Nanobody edits against the iron transport protein FeoA

The surface this nanobody covered on FeoA, an Fe2+ transport system protein from Gammaproteobacteria, was made of helical residues, neighbouring strands and short stretches of loop. All structures and outcomes here came from structure prediction, and real binding may differ.

Target sequence: MTQTASLWNVTKGGKATVQSFVGISAIYLQRMREIGIDVGAEIICVNRPPFSAPRQFQICDGVFSLDKSIASSIQVSYA

Starting nanobody: QVQLQESGGGLVQAGDSLRLSCAASGRDIDYYTVGWFRQAPGKEREFVAASGFSTYYADSVKGRFTISRNNAKNTVYLQMNSLKPEDTAVYYCVAVDIFSASNYGSEDDYEYWGQGTQVTVSS

A model of the two together, with the target as the first chain:
Amino acid sequence: MTQTASLWNVTKGGKATVQSFVGISAIYLQRMREIGIDVGAEIICVNRPPFSAPRQFQICDGVFSLDKSIASSIQVSYA
Amino acid sequence: QVQLQESGGGLVQAGDSLRLSCAASGRDIDYYTVGWFRQAPGKEREFVAASGFSTYYADSVKGRFTISRNNAKNTVYLQMNSLKPEDTAVYYCVAVDIFSASNYGSEDDYEYWGQGTQVTVSS
């Protein structure tokens, strides 16, 4: 069993794999899937600005900003 | 690639309500963080509200203004209640890719701008 956590809490430089989604609207789930965020996707946290500003994550060859609410809806596991 | 058209501005009295609309064309608004900035005469543009994955409000409008979306009409609304003379300004609808916004309060984050609609609150 790997430990699961919220994507919001992944540290800078951390790699995590998407396990599930909790409490996300169907519209935003579709938008995330279009950029490659789905179960099994590997995500790297690349920047964590202070004061809970949106954090930046690398997915495939793109970097995307996710705010606390959406990143908290994504459950991940560490390798 | 998105074009924004504001409407609903006008002259009202203090304490009145007014609803601004921002009709989007070219692409669906669910790809964007869509928001509002305003500029009073002789002042800098200031952030009012934004709707992306979450909603955000400037402190000066919290509890009085509500931002909302109607995806079927591809339109974002700003409901402005308990209006004050200090709310007098040109209101601009703004948009940026929903995955690109890093500071909702910074005008430099927003790529697309409407032409603005005048709101005047008298007395």

Numbering runs sequentially along each chain, without an antibody scheme. Every edit was in the nanobody, and each mutant was built on and compared with the template, meaning the best design up to that point.

(1) G52A, I98N and S100D together gave a much poorer predicted binder. In the template, the backbone of G52 (CDR2) hydrogen-bonded to target Y28, I98 (CDR3) rested against that same tyrosine, and S100 grazed target S65. The mutant had no reliable pose. Crowding at 52 or a polar group at 98 may have disturbed the fit around Y28, but the edits could not be separated.

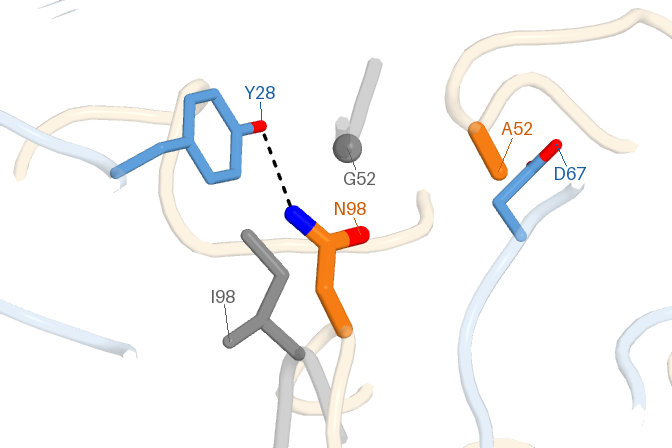
I98N and G52A near target Y28 and D67, with old side chains in gray, new ones in orange and target residues in blue. Only one of the repeated predictions is pictured each time, with dashes for its possible hydrogen bonds; the text counts only contacts that most of the models share.

(2) With G52I and I98P, the nanobody was expected to be a far weaker binder. Both edits again fell beside target Y28, and no dependable complex emerged. Isoleucine adds bulk where glycine had no side chain, while proline constrains the backbone, so either could have distorted its loop.

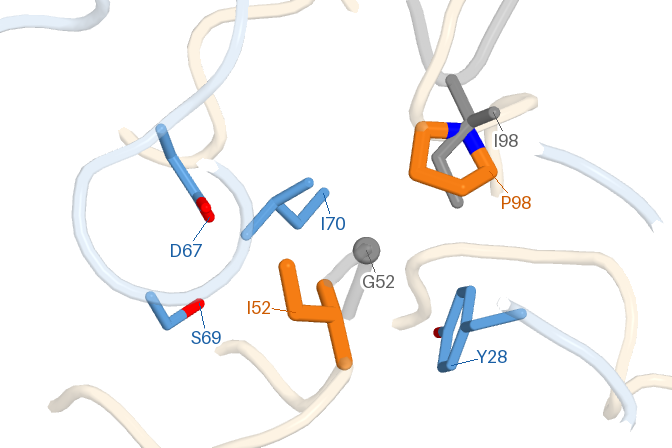
G52I and I98P with target Y28, D67, S69 and I70.

(3) The D30T, S102Y mutant was predicted to bind more tightly and became the template. In CDR1, T30 stayed against target I27 and replaced the salt bridge to target R31 with a hydrogen bond, while nanobody D28 picked up a salt bridge to that arginine. In CDR3, S102 had only skimmed the surface, whereas Y102 lay against target Q56 and S65. The added ring contact plausibly helped, though neither edit was tried alone.

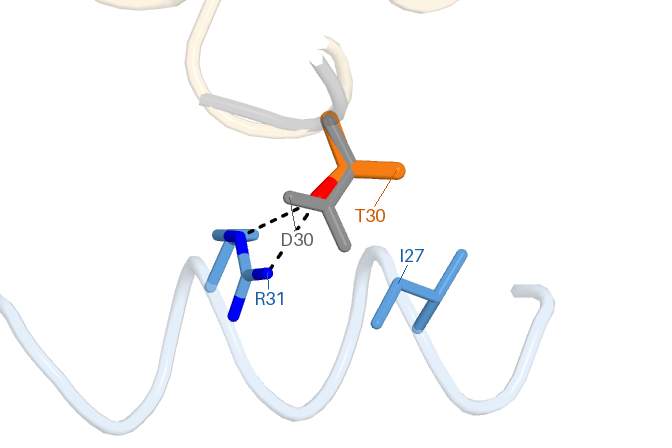
D30T beside target I27 and R31.

(4) I98L combined with F99S made a much poorer predicted binder, with no trustworthy placement. I98 had touched target Y28, while F99 (CDR3) had nestled among target R31, M32, I35, F64 and L66 and formed a backbone-to-backbone hydrogen bond with S65. Serine cannot fill such a largely hydrophobic site, making it the likelier cause.

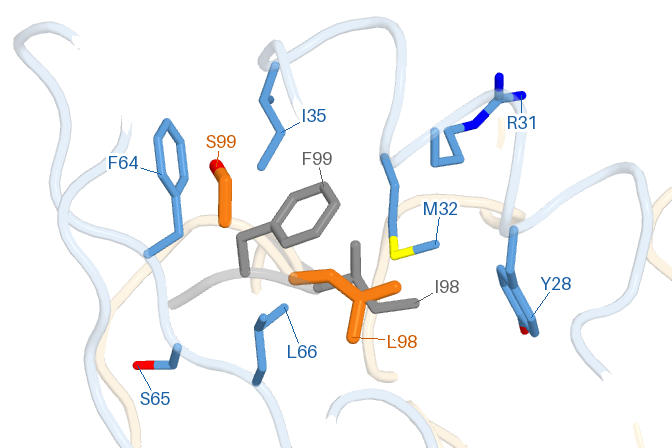
F99S and I98L overlaid on the template's pose, with target Y28, R31, M32, I35, F64, S65 and L66.

(5) T30D, I98L and A101V were predicted to make binding far tighter, and all were carried forward. The restored D30 kept contact with target I27 and made a salt bridge and a backbone hydrogen bond to R31. L98 reached target R31 as well as Y28, and V101 formed a backbone hydrogen bond to target S65, which alanine had only brushed. Nanobody Y104 also settled against target D67. These gains apparently outweighed losing the links from nanobody D28 to R31 and from nanobody S54 to D67.

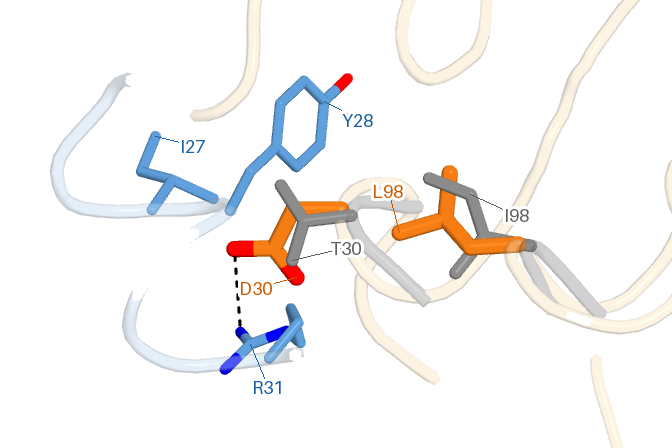
T30D and I98L with target I27, Y28 and R31.

(6) The mutant carrying F99Y, V101I and Y104W was expected to be a much weaker binder. Its pose was too uncertain to read. Every edit enlarged a CDR3 contact: F99 in the hydrophobic site, V101 at target S65, and Y104, which touched target P54 and hydrogen-bonded to D67. The loop may have had no room for the extra bulk.

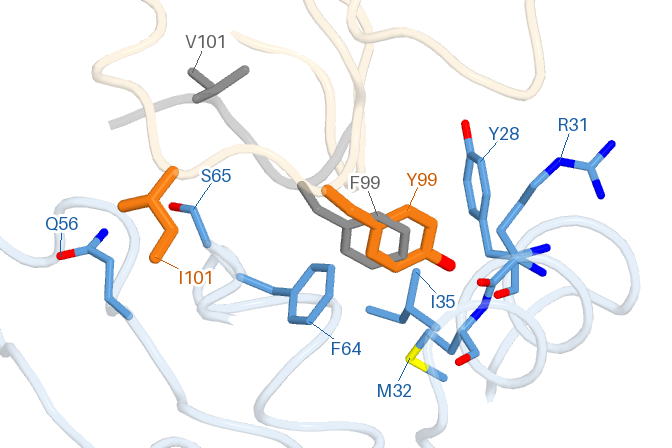
F99Y and V101I overlaid on the template's pose, with target Y28, R31, M32, I35, Q56, F64 and S65.

(7) S54L, F99Y and Y102L likewise gave a far poorer predicted binder, which could not be placed reliably. The edits put a greasy side chain in CDR2 near target D67 and S69, added a hydroxyl to the ring at 99, and removed the ring lying on target Q56 and S65. F99Y was shared with the previous mutant, hinting that the hydrophobic site disfavored a hydroxyl.

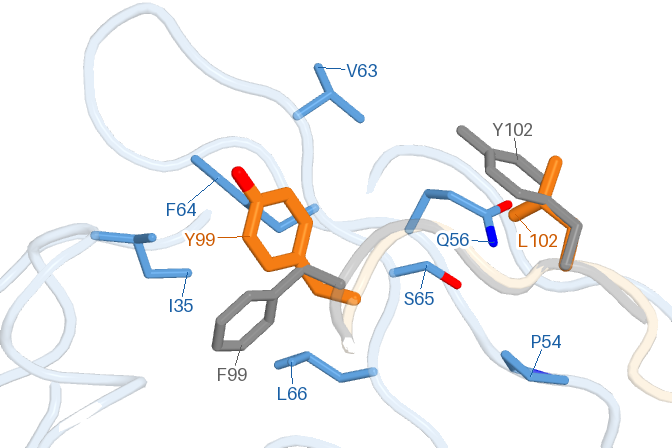
F99Y and Y102L overlaid on the template's pose, with target I35, P54, Q56 and V63 through L66.

(8) Y56H alone was expected to yield a stronger binder, and it joined the template. Y56 in CDR2 had hydrogen-bonded to target D67, whereas histidine made only marginal contact. Nanobody S54, however, regained its own hydrogen bond to D67. The smaller ring may have let the serine approach, although this exchange of bonds did not fully explain the gain.

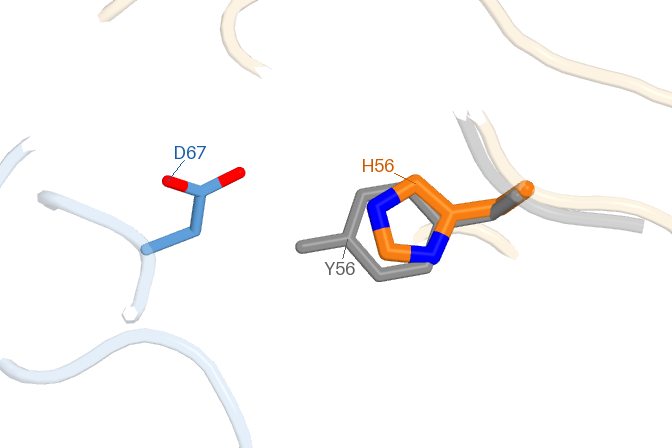
Y56H next to target D67.

(9) With S54K, the nanobody was predicted to bind much more weakly. The edit removed the serine that hydrogen-bonded to target D67, and no credible pose remained. Lysine might seem a natural partner for aspartate, but this spot probably needed a short side chain.

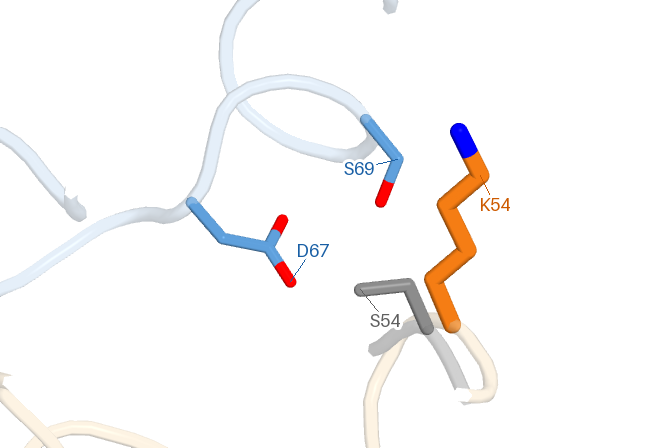
S54K near target D67 and S69.

(10) L98D produced a far poorer predicted binder. Leucine had lain against target Y28 and R31, and the mutant had no well-defined binding mode. Despite the nearby arginine, nonpolar contact seemed to matter more here than an opposite charge.

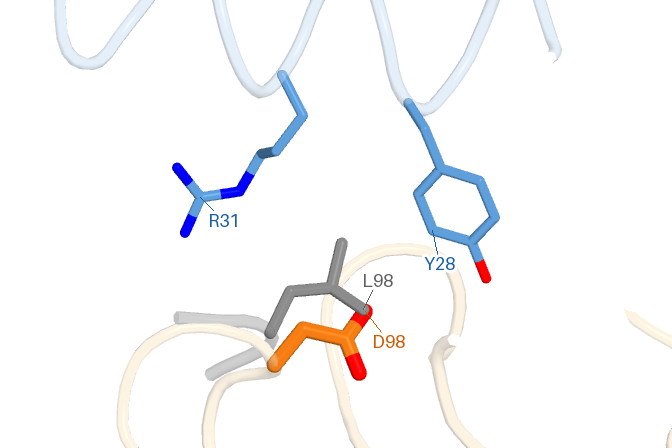
L98D with target Y28 and R31.

(11) The pair S54D and Y104F was expected to make a much weaker binder. D54 made a backbone hydrogen bond to target D67 and touched S69, but it brought a negative charge close to another, which was probably unfavorable. F104 kept target P54 while losing both the contact and the hydrogen bond with D67, and nanobody Y102 slipped off target S65.

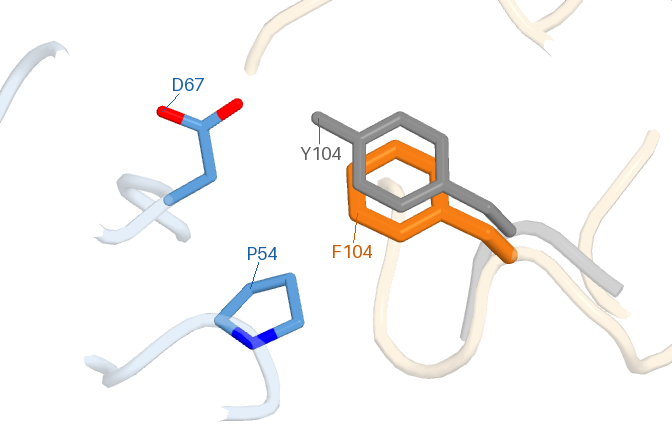
Y104F, one of this mutant's edits, with target P54 and D67.

(12) Y104F by itself was predicted to bind more weakly. The ring still met target P54 and D67, but without its hydroxyl it could not hydrogen-bond to D67. The bond from nanobody Y31 to target E34 also disappeared. The setback was smaller than in the previous mutant, suggesting that S54D had added a penalty of its own.

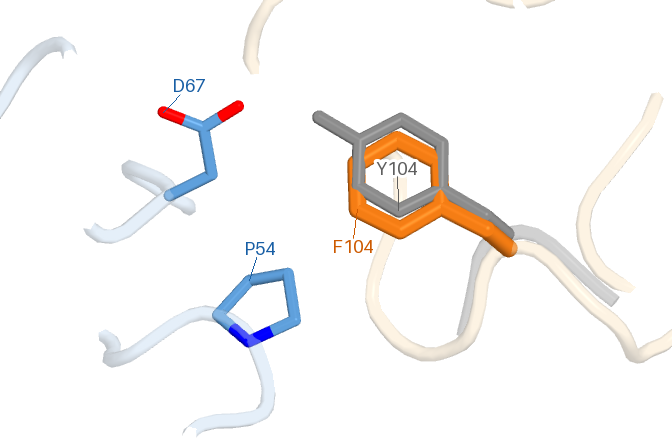
Y104F beside target P54 and D67.

(13) D30K with S100G gave a much poorer predicted binder, lacking a reliable pose. D30 had touched target I27 and paired with R31, so lysine may have turned attraction into repulsion. S100 had made little contact with target S65, but glycine could have loosened CDR3.

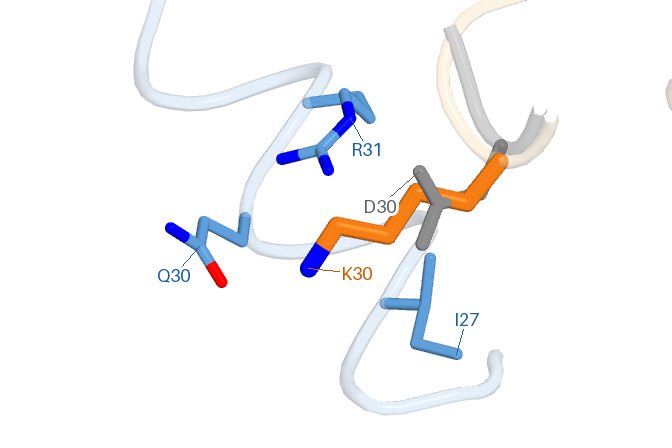
D30K overlaid on the template's pose, with target I27, Q30 and R31.

(14) The S54I, Y102F mutant was predicted to bind far more weakly, and its position on FeoA was unresolved. Isoleucine could not supply serine's side-chain hydrogen bond to target D67, and phenylalanine dropped the hydroxyl from the ring against target Q56 and S65. Earlier results at 54 pointed to S54I, without clearing Y102F.

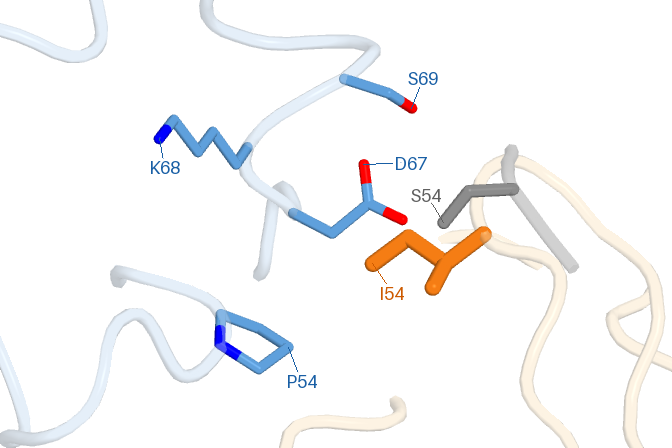
S54I overlaid on the template's pose, with target P54, D67, K68 and S69.

(15) L98V was expected to be a far weaker binder. Where leucine had sat firmly against target Y28 and R31, the shorter valine hardly reached them. Nanobody D97 gained a salt bridge to R31, but nanobody Y31 lost its hydrogen bond to target E34. Position 98 apparently needed reach as well as hydrophobicity.

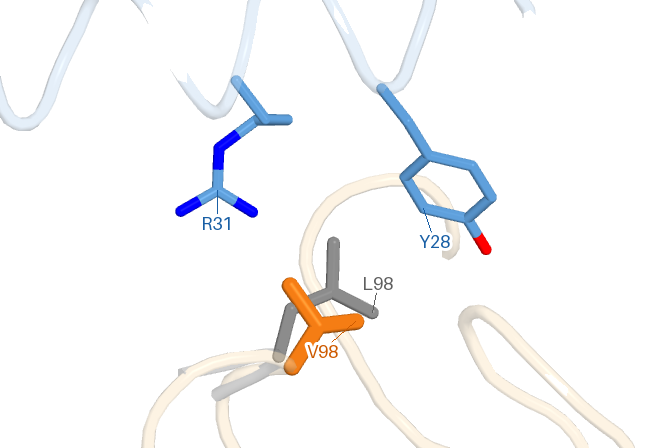
L98V with target Y28 and R31.

(16) Y31G and F53R together made a much poorer predicted binder, with no convincing pose. Y31 (CDR1) had leaned on target R31 and hydrogen-bonded to E34. F53 (CDR2) had covered target Y28, D67 and I70, with a backbone hydrogen bond to S69. Losing either aromatic ring could have undermined the interface.

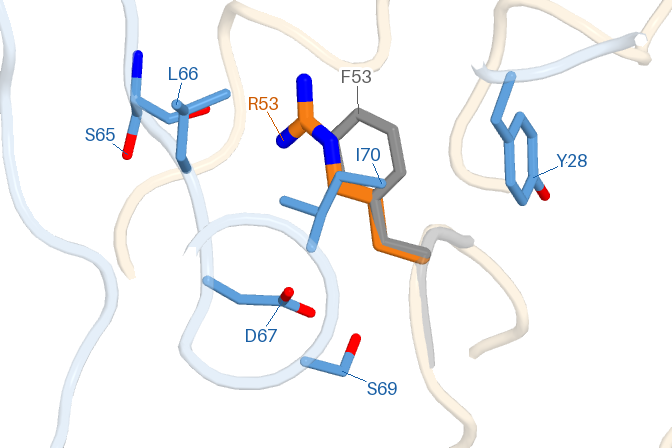
F53R overlaid on the template's pose, with target Y28, S65, L66, D67, S69 and I70.

The best design overall was mutant 8, which differed from the start by Y56H, I98L, A101V and S102Y. It was predicted to bind far more tightly than the starting nanobody, with a confidently modelled interface.

Final sequence: QVQLQESGGGLVQAGDSLRLSCAASGRDIDYYTVGWFRQAPGKEREFVAASGFSTHYADSVKGRFTISRNNAKNTVYLQMNSLKPEDTAVYYCVAVDLFSVYNYGSEDDYEYWGQGTQVTVSS

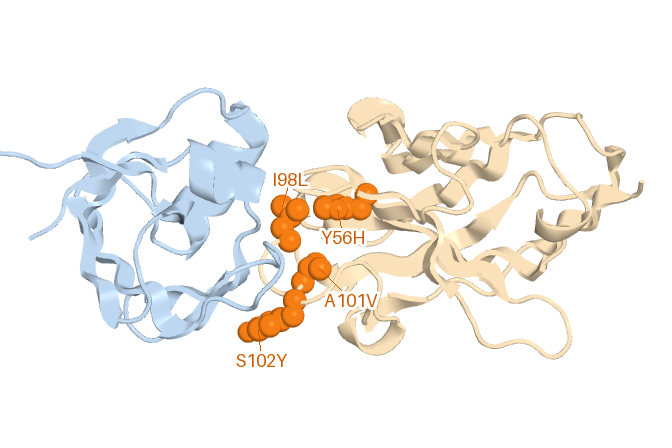
The final complex, with FeoA in pale blue, the nanobody in pale orange and side chains that differ from the start as orange spheres.

The predictions favored a nonpolar centre: nanobody F99 in the site formed by target R31, M32, I35, F64 and L66, with L98 and F53 against target Y28. Around it, they favored short, polar S54 and the hydroxyl of Y104 as partners for target D67, with histidine over tyrosine at nanobody position 56. The best design also had D30 and Y31 at target R31, G52 beside target Y28, and V101 and Y102 along target S65. Support for those residues, and for F53 and F99, came only from contacts and combined edits.

The clearest things to avoid were a shorter or charged side chain at nanobody position 98, a long or charged one at 54, and loss of the hydroxyl at 104. Combined edits also argued, less firmly, against a positive charge at 30, added bulk at 52, hydrophobic residues at 54, and replacing the aromatic residues at 31, 53 or 99.